Student: The target is a cupin domain-containing protein from Mycobacteriaceae: MLVEKNPTTGRTVDLLGFAIEFLTPLDDDDQDFATMRGRIPAGGYIPLHAHDETESFLLESGSLQVLRIDADDNHQWVTAQPGDYVHIPNNVPHALHNPGTTDAVQLIGGTPRLARFLRDAATPDDAPVEWSFADGAARMQQTAERYGYWLASPAENQRYGITL

The starting nanobody, numbered sequentially, is: QVQLVESGGGLVQAGGSLRLSCAASGFTYRILTMRWYRQAPGKEREWVAAIDSDDSETYYADSVKGRFTISRDNAKNTVYLQMNSLKPEDTAVYYCNVHPLLRSARIQQYWGQGTQVTVSA

The two are predicted to dock like this:
Amino acid sequence: MLVEKNPTTGRTVDLLGFAIEFLTPLDDDDQDFATMRGRIPAGGYIPLHAHDETESFLLESGSLQVLRIDADDNHQWVTAQPGDYVHIPNNVPHALHNPGTTDAVQLIGGTPRLARFLRDAATPDDAPVEWSFADGAARMQQTAERYGYWLASPAENQRYGITL
Amino acid sequence: QVQLVESGGGLVQAGGSLRLSCAASGFTYRILTMRWYRQAPGKEREWVAAIDSDDSETYYADSVKGRFTISRDNAKNTVYLQMNSLKPEDTAVYYCNVHPLLRSARIQQYWGQGTQVTVSA
């Protein structure tokens, strides 16, 4: 079906405790846009990072804060409510925080390359039972290096109150 | 024009020491993090060490921890890698990497051209 209401691939991955559902195909080279649905658990953080791919999201439910950093390294956490649309230009550093008591659910739009990054950085389907947070963080770092993405260090994240 | 120039590489016997430098020029904005990477022939580039923008925190790959020390001189916009107790496995081209925050409030990644380190048995 080329036109579909509420499409899904049925594929969901775990990214350091966050669930990412892929709504558009990952392996279709003819696609130039990707959509995903993300769930950030209560109190969760997506650490500070930047990438060449522009992304946007619509907050479907819950509450979400977005970290904005200016050129002088001043920062502000900007709150998004359900129905708000957030646009993140290419290479703009950003982090997310769910300050609420329920999941924050976001509909994410971006490039197919960004979606493939999320798949590649996620917990492998065949991860051993003892797969740790440290294992996930290492995979994220290695994947980000391959894609040319910038991830802030633990100390850089700590500067903005982000503990991993 | 932003430029990164690594130096200090060379040939050294196992157990020896080298000090790498990476001088950054053309920057008019704050550098958030400075990193060293290395790449051996036929292998993927791997992260070695990082130092944050205020040089209060340093981080090391397990393979170099206790042997290598990263430091920076912000007045000279230079990052250093002191490499002690070198092993043949440390043989690689070493690259510095910086992610400055531009005036547009965007991060841009810069890589040096690399400096060869060869550790003979």

Where do they meet?

Tutor: The site includes the target's residues 69–73, loop 89–93 and the helices and loops spanning 141–159. The nanobody's CDR3 lies against the first two and target W150, with CDR2 near target S153. These structures and outcomes are all computer predictions, with no binding measured. Each design is compared with the template, the best so far.

Student: In CDR2, S53 only grazes target E156 and R159. Is there any predicted binding penalty from S53V?

Tutor: Yes, a penalty. Valine finds no lasting partner, although binder R30, Y37 and W47 gain contacts. The contacts don't explain the loss.

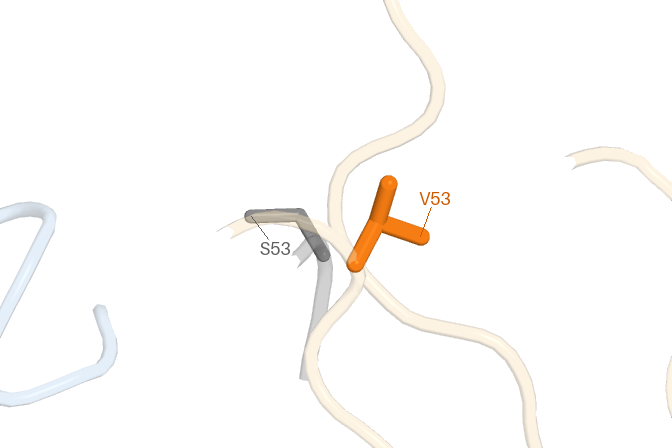
S53V is overlaid on the new pose, old side chain gray and new orange, with no target residues (blue in close-ups) near enough to draw. Dashes in these pictures mark polar contacts in a single prediction; some don't hold up in repeat predictions, and the text doesn't count them.

Student: R30 in CDR1 forms a salt bridge with target D73, and L101 in CDR3 rests on target I69, A71 and P93. Does R30I with L101N weaken or strengthen predicted binding?

Tutor: It weakens it sharply, leaving no reliable pose. Losing a charge pair or putting an amide on a nonpolar patch could each be responsible.

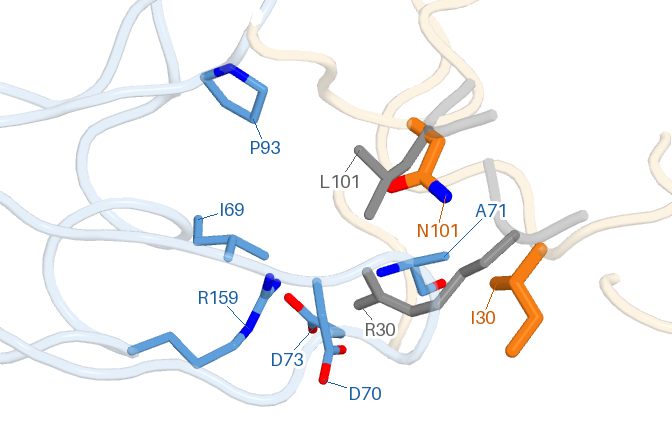
R30I and L101N are laid onto the earlier pose near target I69, A71, D73 and P93.

Student: Q108 in CDR3 has no stable partner. How does Q108E change the modelled grip?

Tutor: It strengthens it, giving a new template. Glutamate lies against target N91 and binder R106 gains a hydrogen bond to target N90, though binder L101 leaves target P93. CDR3 may sit better against that loop.

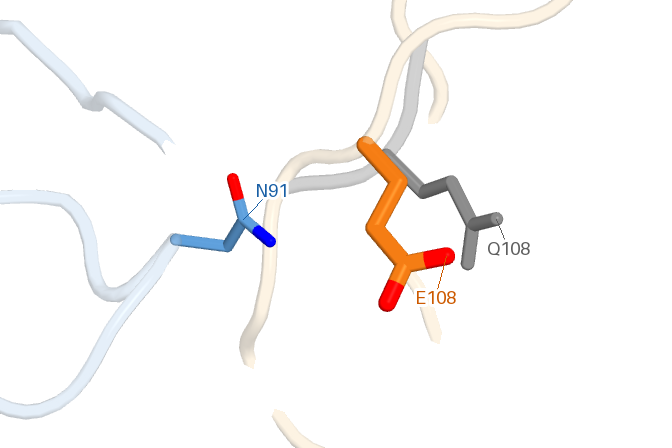
Q108E is shown with target N91.

Student: L101 still touches target A71. What does L101R do to predicted affinity?

Tutor: It reduces it greatly, and the model cannot place the binder with confidence. A long, charged side chain probably suits this nonpolar spot poorly, despite the target's aspartates nearby.

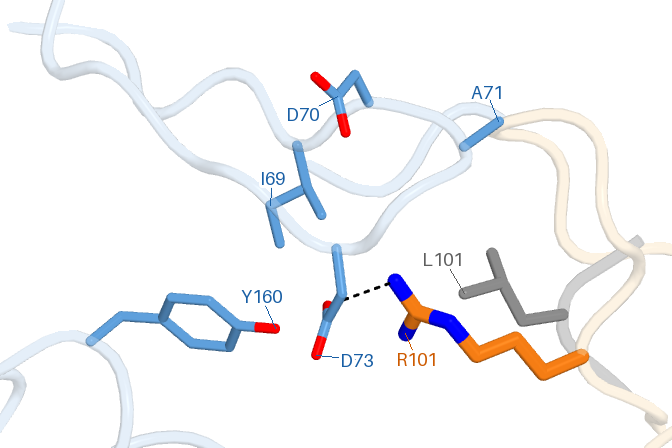
L101R is shown with target I69, D70, A71 and D73.

Student: S56 in CDR2 brushes target A155. Does S56R tighten or loosen the modelled complex?

Tutor: It loosens it. Arginine leans on target A155 but finds no salt bridge, so its bulk and charge may cost more than they return.

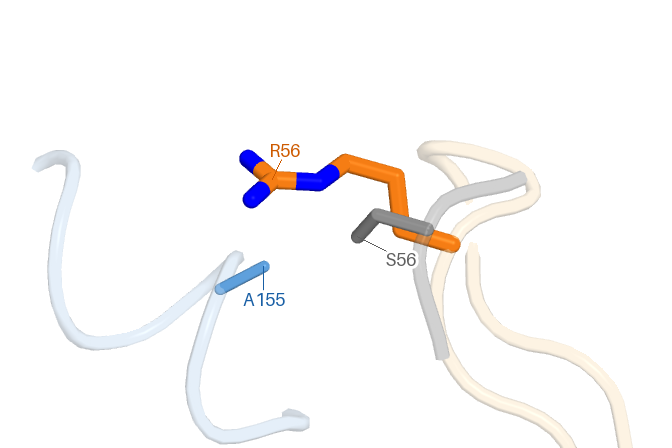
S56R is shown with target A155.

Student: R35 in CDR1 makes a salt bridge with target E145. Does R35Y raise, lower or preserve predicted binding?

Tutor: It lowers it severely, and no convincing pose remains. Tyrosine cannot offset the glutamate's charge, which likely matters here.

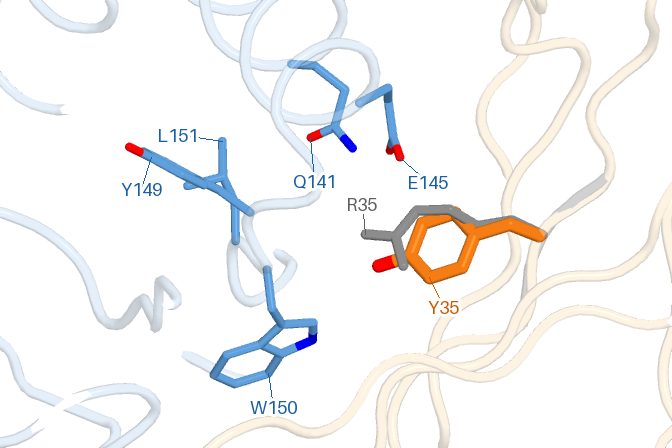
R35Y is laid onto the earlier pose near target Q141, E145 and W150.

Student: D52 in CDR2 hydrogen-bonds to target S153, close to the like charge of target E156. Any predicted penalty from D52Y?

Tutor: None; it's a bonus, and this becomes the template. Tyrosine lies against target Q141, L151 and S153, hydrogen-bonding to Q141 and the L151 backbone. Binder D54 takes over the bond to target S153, and binder R30 pairs with target E156. Longer reach and one less negative charge may both help.

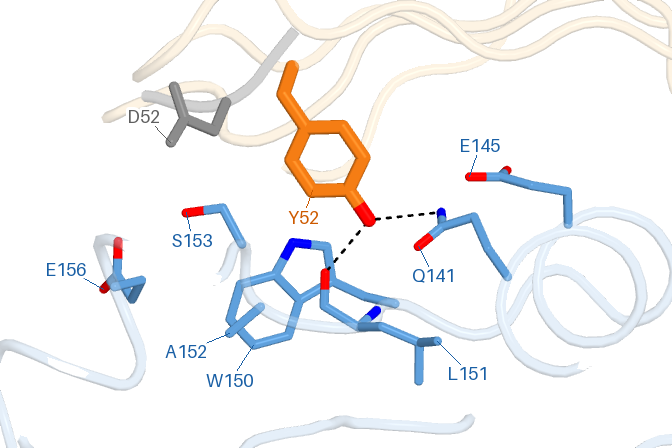
D52Y is shown with target Q141, L151, S153 and E156.

Student: Given those bonds to target Q141 and L151, does Y52F weaken or strengthen predicted binding?

Tutor: It weakens it drastically, with no trustworthy pose. Only the hydroxyl is removed, which suggests the ring needs its hydrogen-bonding tip.

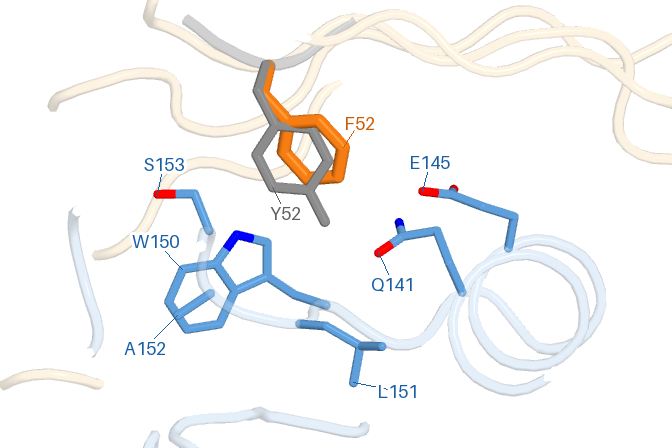
Y52F is laid onto the earlier pose near target Q141, L151 and S153.

Student: L101 and L102 both skim target A71 in this template. What happens to the modelled grip with L101I and L102W?

Tutor: It becomes much weaker. Tryptophan reaches target I69, P93 and W150, but isoleucine has no steady partner, and binder A105 and E108 lose contacts. Either swap might displace CDR3.

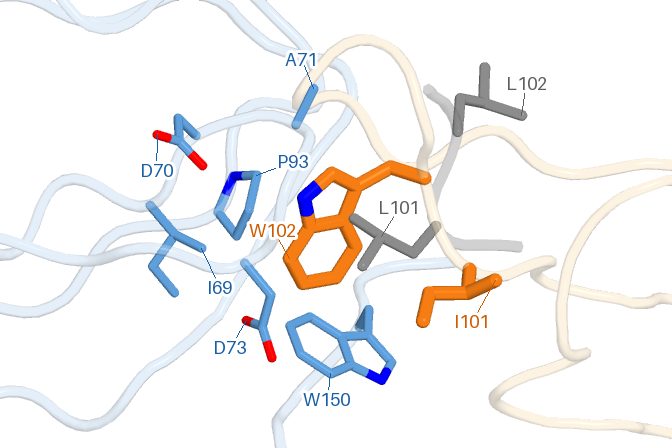
L101I and L102W are shown with target I69, A71, P93 and W150.

Student: S56 now lacks a regular partner, while I107 in CDR3 nestles against target A50, P93 and W150 and bonds backbone to backbone with target N91. What do S56G and I107V do to predicted affinity?

Tutor: They raise it, and both enter the template. Valine keeps the same contacts and glycine makes no lasting ones. The contacts reveal neither why this helps nor which swap matters.

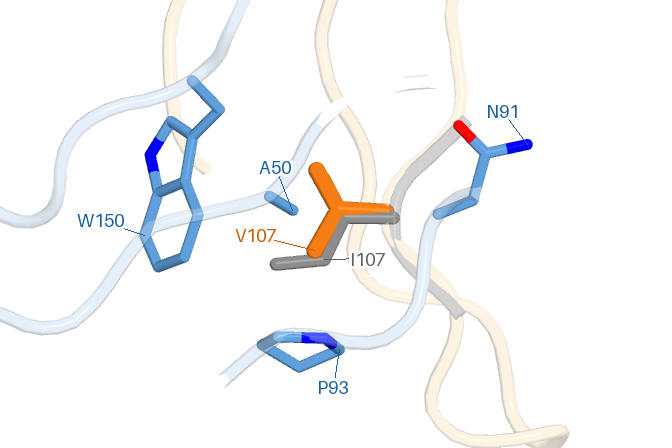
I107V is shown with target A50, N91, P93 and W150.

Student: A105 in CDR3 sits against target D70. Does A105N tighten or loosen the modelled complex?

Tutor: Neither, so the template stays. Asparagine adds a hydrogen bond to the backbone of target I69, and binder R103 pairs with target D72, but binder E108 leaves target N91. These changes may cancel.

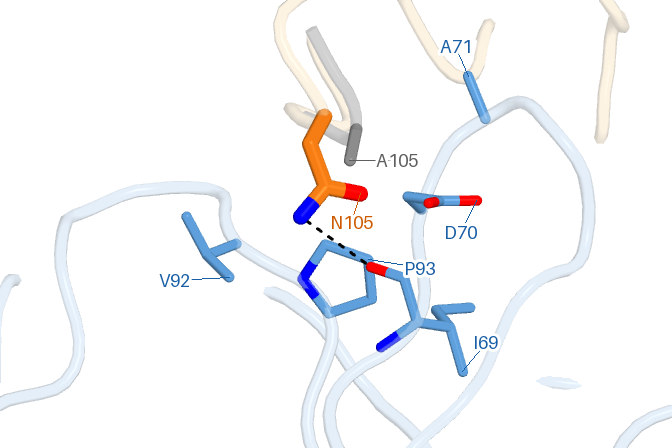
A105N is shown with target I69, D70 and A71.

Student: The binder's A50 in CDR2 lightly touches target E145, and R103 in CDR3 just reaches target A71. Does A50Q with R103D raise, lower or preserve predicted binding?

Tutor: It lowers it. Both new residues make only glancing contact, and three links go, including binder Y52's bond to target Q141. Glutamine might crowd that tyrosine, or aspartate might be repelled by the target's acidic 70–73 stretch.

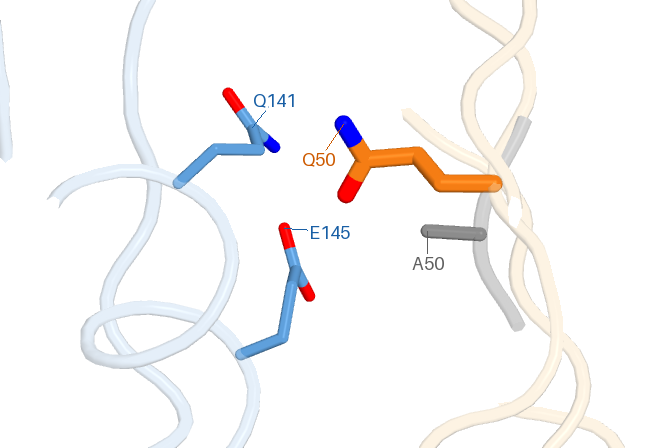
A50Q is shown with target Q141 and E145.

Student: L32 in CDR1 rests on target W150. Any predicted penalty from L32V?

Tutor: Yes, a large one. Valine still touches the tryptophan, so no lost partner explains it. Perhaps the shorter, branched side chain fits the ring less snugly.

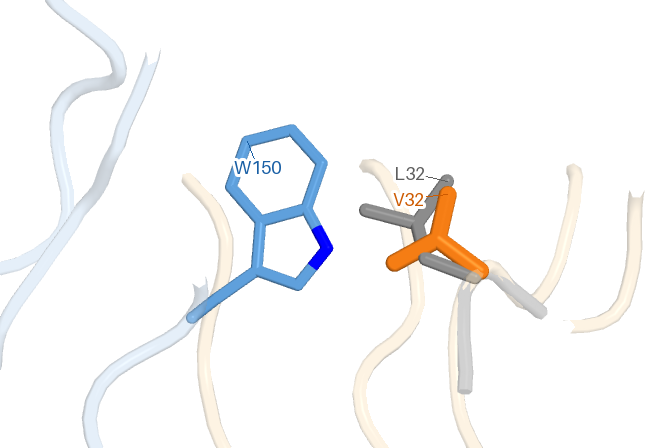
L32V is shown with target W150.

Student: Returning to L101 against target A71, does L101M weaken or strengthen predicted binding?

Tutor: Neither; it's steady, and leucine stays. Methionine keeps that contact, plausibly because it is also nonpolar and unbranched near the backbone.

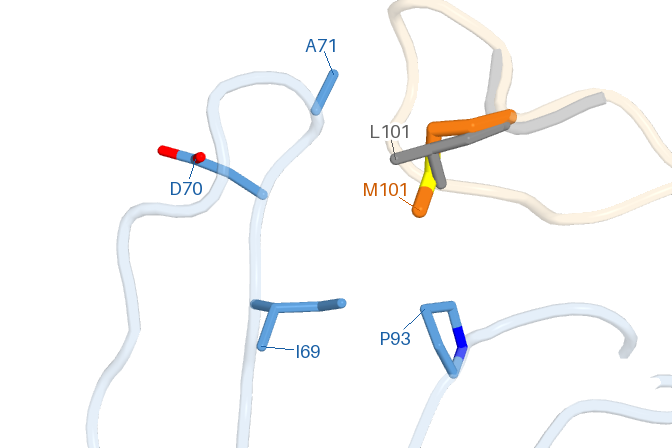
L101M is shown with target I69, D70, A71 and P93.

Student: R30 forms salt bridges with target D73 and E156, and R35 with target E145. How do R30K and R35K together affect the modelled grip?

Tutor: They weaken it. K35 keeps its bridge, but K30 holds only target D73. Binder Y52 loses its bond to target Q141, and binder H99 and Q109 lose theirs to target G148. Arginine's broader charged tip may matter at either position or both.

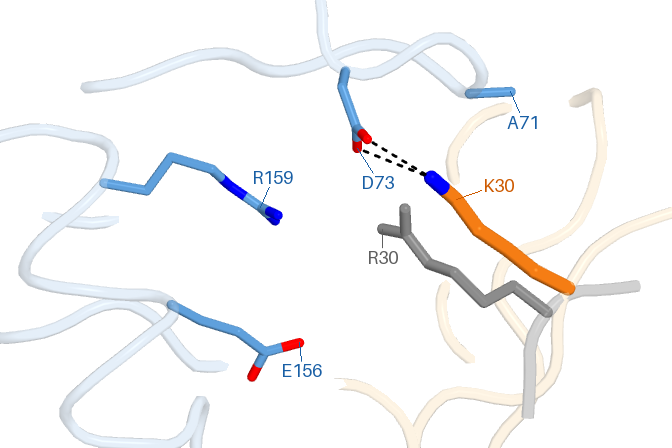
R30K is shown with target D73, E156 and R159.

Student: D55 in CDR2 grazes target S153 and P154. What does D55Y do to predicted affinity?

Tutor: It leaves it about the same and isn't kept. The ring settles on target A155 and E156, and binder E57 replaces D54 in bonding to target S153. Binder R30 loses target E156, perhaps offsetting the added packing.

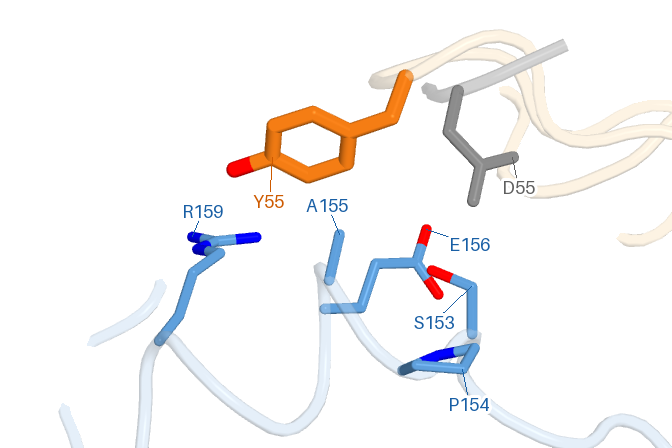
D55Y is shown with target S153, A155 and E156.

Student: D54 hydrogen-bonds to target S153 near the negative charge of target E156. Does D54Y tighten or loosen the modelled complex?

Tutor: Neither, and the template stands. Tyrosine covers target A155, E156 and R159 while binder D55 picks up the hydrogen bond, but binder R30 again loses target E156. Neighbouring residues seem able to cover for each other here.

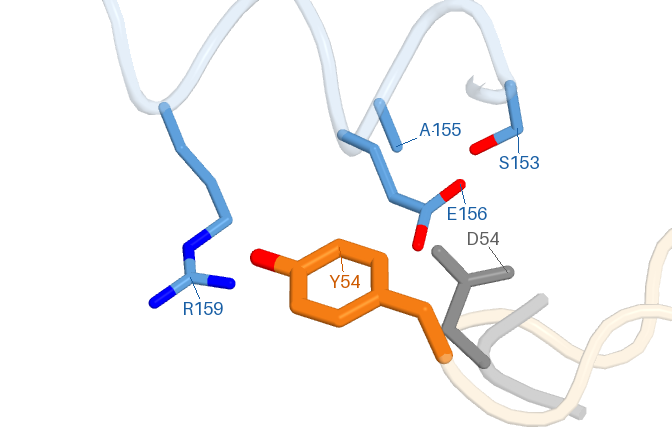
D54Y is shown with target S153, A155, E156 and R159.

Student: Y59 in CDR2 lies against target Q141. Does Y59L raise, lower or preserve predicted binding?

Tutor: It lowers it. Leucine still touches target Q141, but binder Y52 loses its bond to that glutamine, and binder Q109 its bond to target G148. The aromatic ring may help hold this arrangement together.

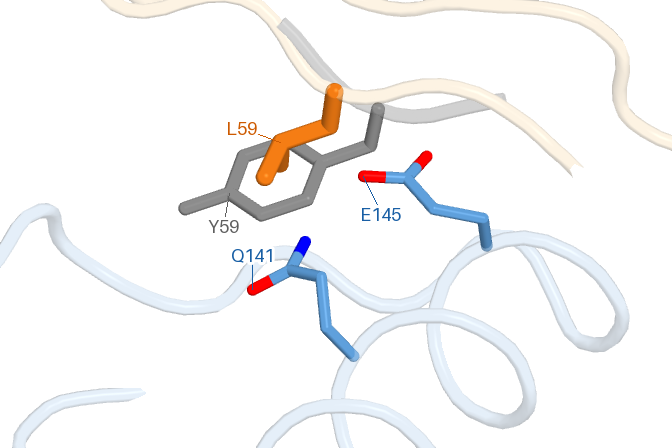
Y59L is shown with target Q141 and E145.

Student: Which design is best overall?

Tutor: The one carrying D52Y, S56G, I107V and Q108E, with a confidently modelled interface and far better predicted binding than the start: QVQLVESGGGLVQAGGSLRLSCAASGFTYRILTMRWYRQAPGKEREWVAAIYSDDGETYYADSVKGRFTISRDNAKNTVYLQMNSLKPEDTAVYYCNVHPLLRSARVEQYWGQGTQVTVSA

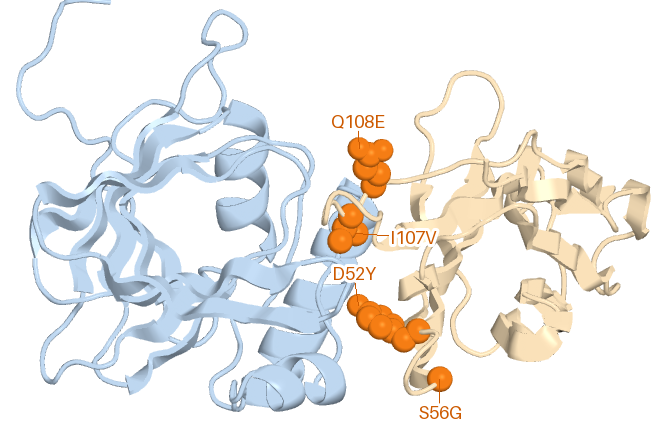
The final complex shows the target in pale blue, the binder in pale orange and the changed side chains as orange spheres.

Student: So what does this target want from a binder?

Tutor: The predictions favor tyrosine at binder position 52, hydrogen-bonding to target Q141 and L151, with another tyrosine at 59 against Q141. They favor arginines at binder 30 and 35, facing target D73, E156 and E145. The nonpolar surfaces suit leucine at binder 32 against target W150, and leucine or methionine at 101 against target A71. Along the target's 89–93 loop, the best design uses R106, V107 and E108, although valine's benefit is inseparable from that of glycine at 56.

Binder positions 54, 55 and 105 tolerate the larger residues tried, without predicted gain. The predictions argue against removing the hydroxyl at 52, shortening 32 to valine, putting tyrosine at 35, valine at 53, leucine at 59 or arginine at 56 or 101, and exchanging both arginines at 30 and 35 for lysine.